Student: How can a minibinder cover the exposed hydrophobic side chains of the head decoration protein while accommodating the charges and backbone groups around them?

The target: MAQNIIAKDHQRLSNWLKEEQMGHRGLFYTRETLPVADIDVKTTGSVLDSTGKLVTKATIADATYILITDLHDYANAQMSHAVVLARGFAKIGSKAVIFGADVDDADKATVFEAFKAKNIFAVDQIEGAFENVTFA

The starting binder: GHRSSGRPLDPALVQELVDRLMDEIPEEDFARVGDPRALLTAFVYEVLIAILAAGPEGVSEPDLEAVPEPVKRLVREYLRENPDRLR

Predicted complex (target, then binder):
């Protein structure tokens, strides 16, 4: 069965991950994996709690990861784990990352402040006007 | 029967590539990673899927840019030397 051809209804990695510094040898410094079975959303840029669930108003204090692997594109059962952003250095788009629908701007600011402790820094997408961002 | 263009990748190929990466990458480079094999496995799948799709087009350039260069290099070199492992 061919994948449905649809208009883009999810974002790309470069929409929200503006900068990422890999470790000393360019490997594995900022990223971890989570079991796909634990993750309840599919869109790259979704902010996850420590158990892999989309952060909602009730779980703001447990915001831990941001989903890197876009799970819309992984329909086959071969992948058991998804890649997540776990720490910096990284710059993320403050308006492009995704929270639960009940999360307001004050709650988002709380998460972004907490993320600074692990060197994840939220930036306004307008400030990235000179960045080499590709979006189809 | 119907057809699927997304035929499953051979898990033995994936694990062989992961084993080679584990041998090549120093253990200290994994010091902050909770499950290095799972991370490498995810990257290897991303590269193999991109290679399979490259002939029919469909690879997102940003997705490949997020994969570490040592992973991309090893997978490409292995498949260049073993083209029959990826049908």

Tutor: It needs to combine nonpolar packing with well-placed polar partners. At the start, binder I25, L39, F43 and P68 gather around target F28, while binder E28 and D29 form salt bridges with target R25. All structures and binding outcomes here are computed, not measured. Each variant is built on and compared with the working design, meaning the best so far.

Student: Does L9→F + L39→F strengthen the binder's hold?

Tutor: No, predicted binding gets weaker. Binder loop residue L9 only grazes target Q78, whereas L39, in helix 3, rests against target F28, T33 and V83. A rigid ring might crowd that patch, but the variant has no reliable pose, and either mutation could be responsible.

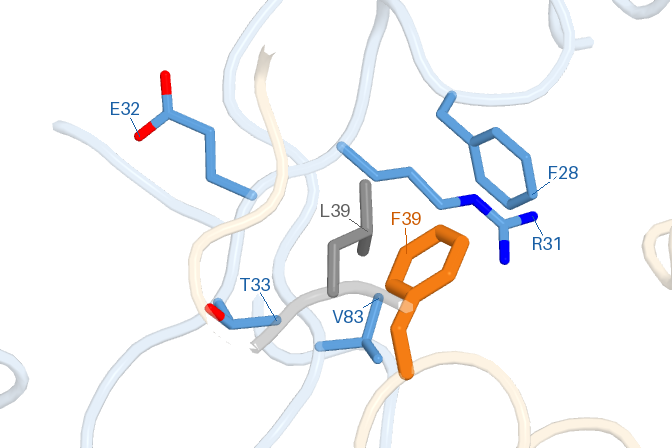
L39→F near target F28, T33 and V83, with the old side chain gray, the new one orange and target residues blue. Here and below, any dashes link polar atoms that lie close in one sampled model; the description keeps to bonds found in a majority of the models.

Student: Were the binder to carry P8→R + P68→S, how would it fare?

Tutor: Far worse than the working design, by prediction. Both prolines sit in binder loops, P8 against target Q78 and P68 against target L27 and F28. Replacing them may cost packing and loop stiffness, though the new arrangement is uncertain.

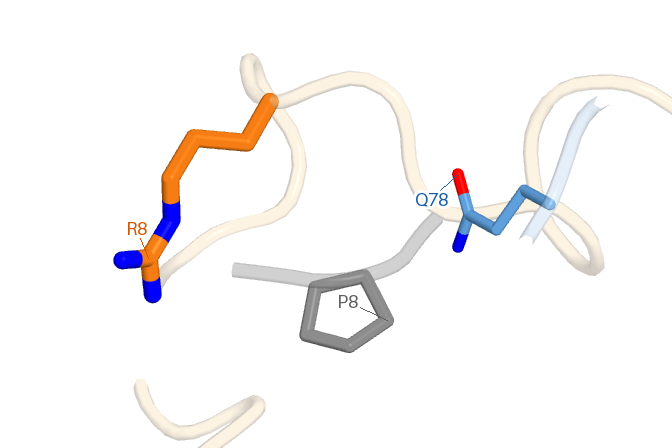
P8→R near target Q78, overlaid on the earlier pose.

Student: Would S60→A strengthen the grip?

Tutor: No, it weakens the predicted grip. Binder loop residue S60 has no consistent target partner, and the variant cannot be placed with confidence, so contacts don't explain this.

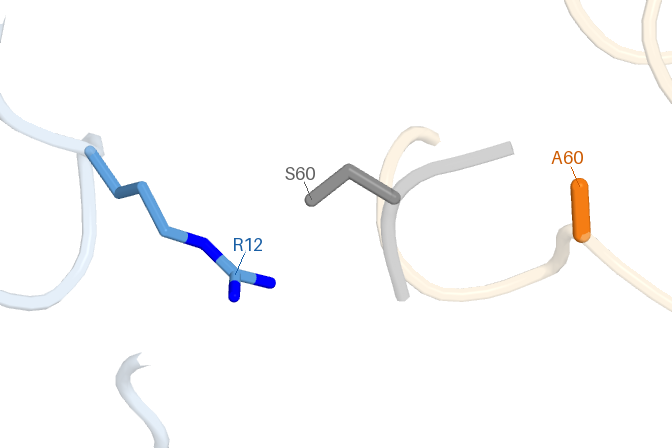
S60→A with target R12, overlaid on the earlier pose.

Student: Should I prioritize L9→Q?

Tutor: No, deprioritize it; computed binding falls. Binder L9 makes only glancing contact with target Q78, and the glutamine's placement is unclear. Perhaps leucine supports the binder's own fold. The start remains the working design.

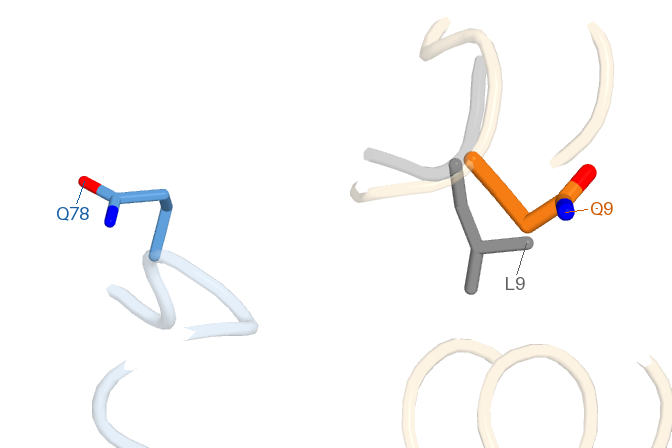
L9→Q beside target Q78.

Student: Does L39→M + Y45→E improve binding, or is it a liability?

Tutor: It improves predicted binding, and both helix 3 mutations are carried forward. The pose shifts, and binder position 39 trades target F28, T33 and V83 for L27 and R31. Binder Y45 lies against target Q78 and M79; its replacement keeps M79 and hydrogen-bonds to the backbone of target S80. Binder R32 also moves clear of the like-charged target R87. Flexible methionine and a hydrogen-bond acceptor may allow better seating, but neither can be credited alone.

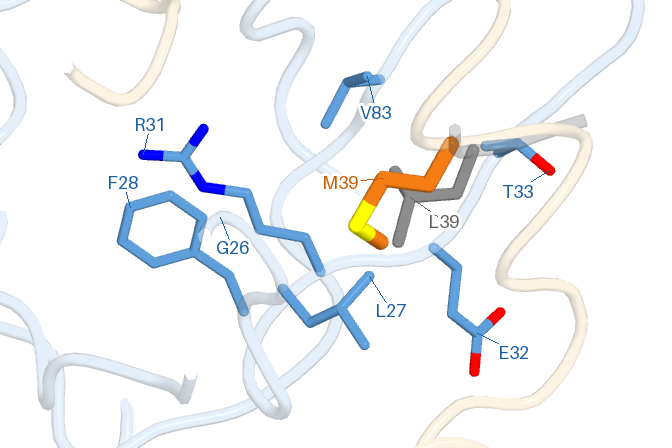
L39→M among target L27, F28, R31, T33 and V83.

Student: Does P70→V strengthen the hold on the target?

Tutor: No, modelled binding gets much weaker. Binder P70, in helix 4, leans on target R25, and with valine no dependable pose emerges. Proline's ring may both supply that contact and set the local backbone shape.

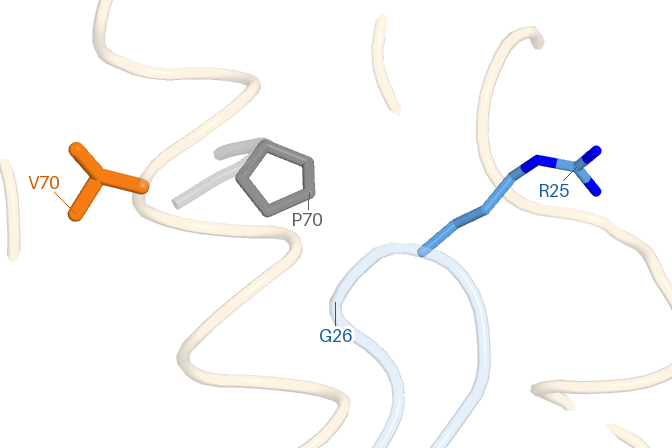
P70→V near target R25 and G26, overlaid on the earlier pose.

Student: How would the binder fare with R32→P?

Tutor: It is predicted to fare better, so P32 joins the working design. Either side chain at this binder loop position meets target Y29, but binder D29 now gains a hydrogen bond to target H24. Proline plausibly steadies the loop in a useful shape.

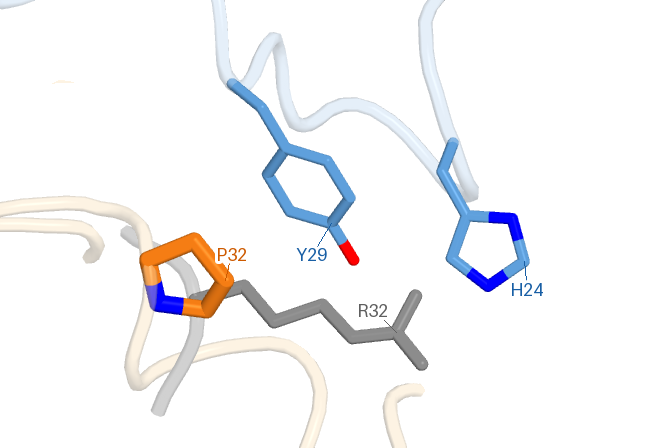
R32→P near target H24 and Y29.

Student: Would R3→H + F30→K strengthen the grip?

Tutor: Yes, computed binding strengthens, and both are kept. Binder loop position 3 has no lasting target contact either way. In helix 2, binder K30 touches target L27 just as phenylalanine does, while binder P36 gains contact with L27 and binder A38 with target H81. Lysine's hydrocarbon stem may suffice for packing while its charge faces water, although the mutations' effects aren't separated.

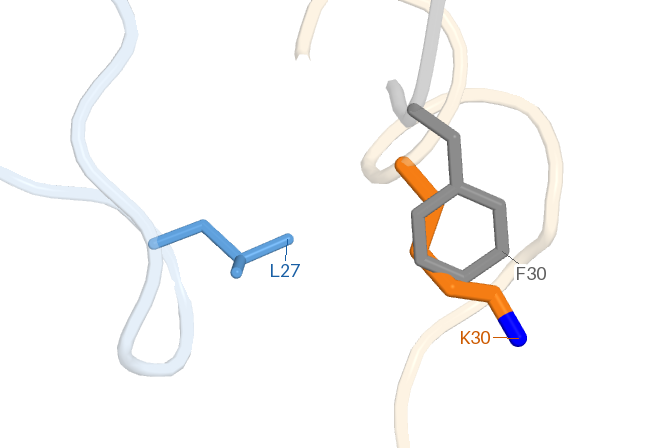
F30→K beside target L27.

Student: Should I prioritize A66→Q when choosing what to make?

Tutor: No, predicted binding falls. Binder loop residue A66 makes a backbone hydrogen bond with target R31; glutamine instead lies against target L13. Hydrogen bonds involving backbone also disappear between binder D29 and target Y29, and between binder E65 and target L13. The longer side chain may push the partners out of alignment.

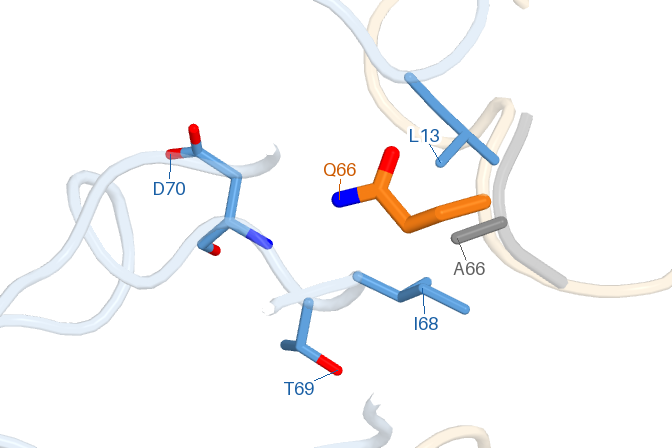
A66→Q near target L13, I68 and T69.

Student: Is A54→L an improvement or a liability?

Tutor: Neither; it is predicted to be neutral, and A54 stays. Neither side chain at this helix 3 position steadily engages the target. Target R12 gains a backbone hydrogen bond with binder P62 and loses its salt bridge with binder E65, changes that may cancel.

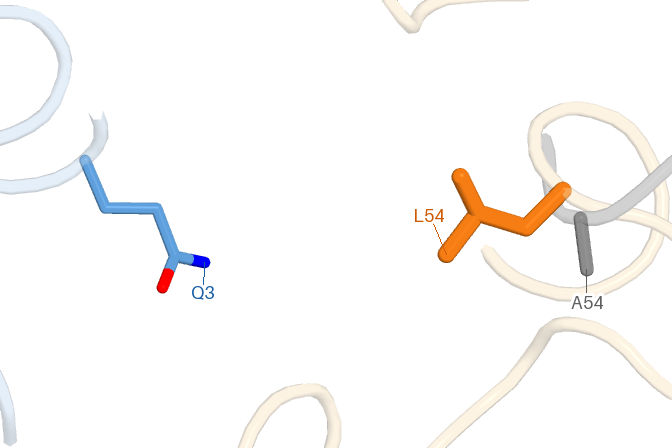
A54→L with target Q3.

Student: Does H3→R + F43→W strengthen the hold?

Tutor: No, predicted binding gets far weaker. Binder position 3 still lacks a regular partner. In helix 3, binder F43 covers target F28 and V83, and tryptophan additionally reaches target G26 and L27. However, binder M39 loses target F28 and meets E32. The larger ring may displace its neighbor, though restoring R3 could also matter. Broader contact need not mean a better fit.

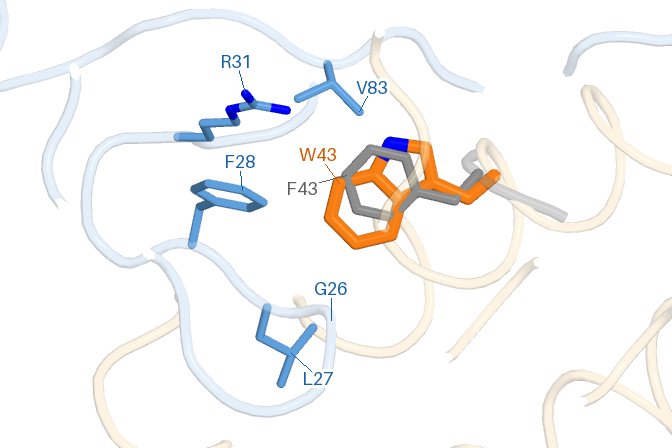
F43→W among target G26, L27, F28 and V83.

Student: Were the binder to carry T41→K + F43→V, how would it compare?

Tutor: It is expected to do much worse. Binder position 41, also in helix 3, just brushes target S80 either way. Binder V43 keeps target F28 but loses V83. The pose shifts, parting binder I25 from target R25 and binder K30 from target L27, despite new contacts elsewhere. Valine may be too short to replace the ring, although lysine's share is unknown.

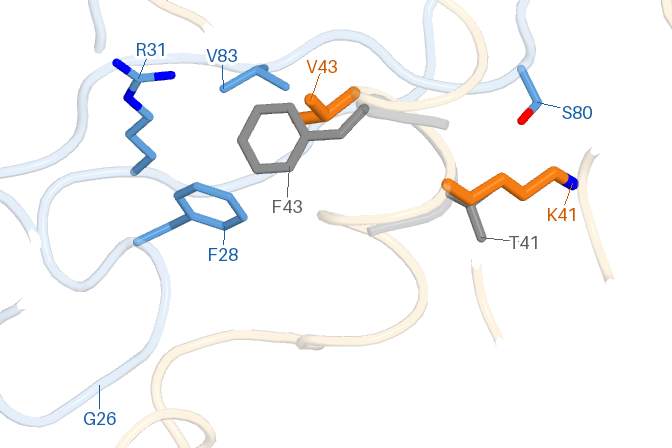
T41→K + F43→V near target F28, S80 and V83.

Student: Would H2→W + L40→I tighten the grip?

Tutor: No, computed binding stays roughly where it is, and neither is kept. Binder loop position 2 finds no stable target partner with either residue. In helix 3, binder I40 preserves leucine's contact with target L27 and adds G26, suggesting that either hydrophobic shape fits.

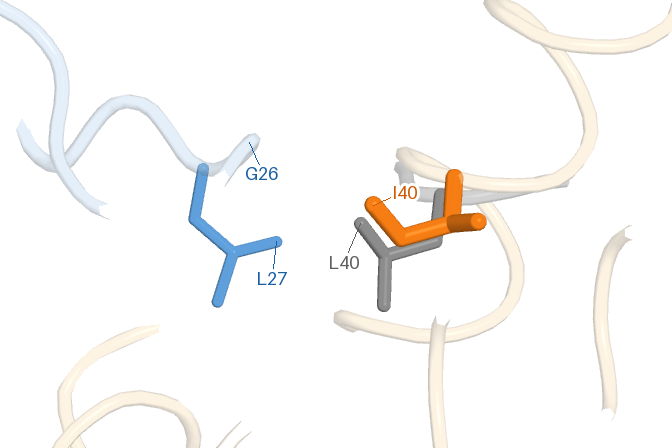
L40→I beside target G26 and L27.

Student: Should E46→L + A53→V be a priority?

Tutor: No, modelled binding falls. Both lie in binder helix 3, where position 53 has no persistent target contact before or after. Binder E46 skims target T69 and M79, whereas leucine settles against target Y74 and M79. Meanwhile, binder E65 loses its salt bridge to target R12. That loss also accompanies the neutral A54→L, so it is at most a partial explanation.

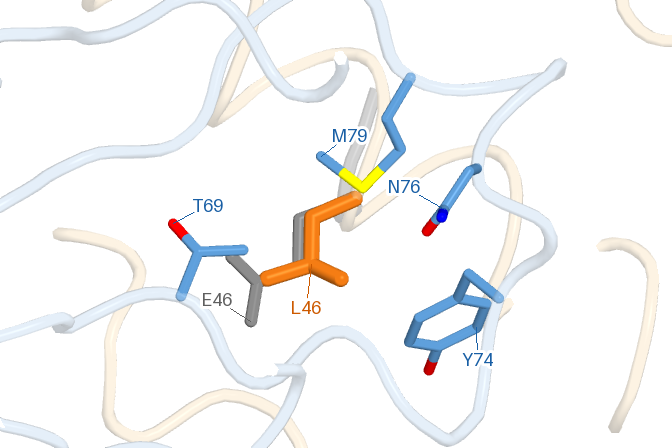
E46→L near target T69, Y74 and M79.

Student: Does M39→V + A54→N improve binding, or is it a liability?

Tutor: It's a large predicted liability. In the working design, binder M39 nestles among target L27, F28 and R31, while binder A54 has no steady partner. The variant yields no trustworthy pose. Short, branched valine may lack methionine's reach, and both new residues suit helices less well, so the blame could be shared.

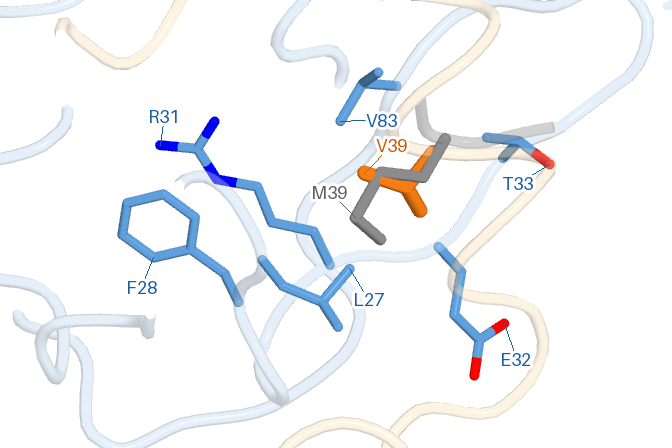
M39→V among target L27, F28 and R31.

Student: Does I49→L strengthen the hold?

Tutor: No, predicted binding is about the same, so I49 stays. From binder helix 3, isoleucine contacts target M79, and leucine reaches both M79 and Q78. Either seems adequate to cover the methionine.

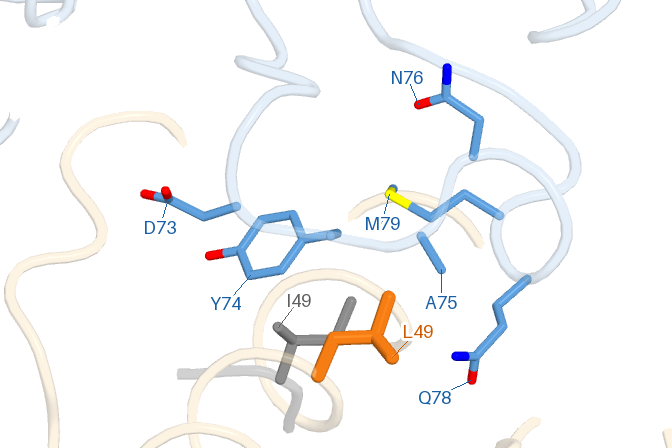
I49→L near target Q78 and M79.

Student: Which design comes out best overall?

Tutor: The one carrying R3→H + F30→K + R32→P + L39→M + Y45→E. It is predicted to bind far better than the start, with a confidently modelled interface.

Its sequence: GHHSSGRPLDPALVQELVDRLMDEIPEEDKAPVGDPRAMLTAFVEEVLIAILAAGPEGVSEPDLEAVPEPVKRLVREYLRENPDRLR

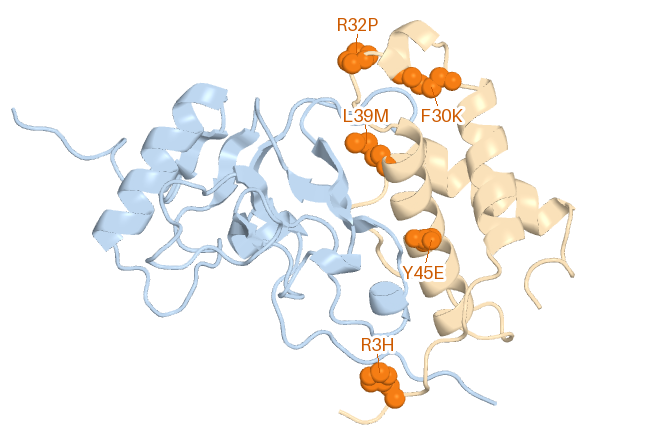
The final complex, with the target pale blue, the binder pale orange and side chains that differ from the start as orange spheres.

Student: So what does this target want from a binder?

Tutor: The predictions favor fitted hydrophobic cover over target L27, F28 and V83: flexible methionine at binder position 39, phenylalanine at 43, and leucine or isoleucine at 40. Lysine serves at 30, and either isoleucine or leucine at 49 covers target M79. They also favor binder prolines at 32, against target Y29, and at 68 and 70, along the target loop from R25 to F28.

Around that core, the favored design supplies polar partners: binder D29 for target H24, binder E45 for the target S80 backbone, and binder D63 and E65 for target R12. A small alanine at binder position 66 keeps the backbone hydrogen bond with target R31.

The predictions argue against replacing those prolines, lengthening position 66, or assuming that peripheral binder residues such as L9 and S60 are free to change. They also disfavor phenylalanine or valine at 39 and tryptophan or valine at 43, though the preferences at 30, 39, 43, 45 and 68 rest on paired mutations and are less certain.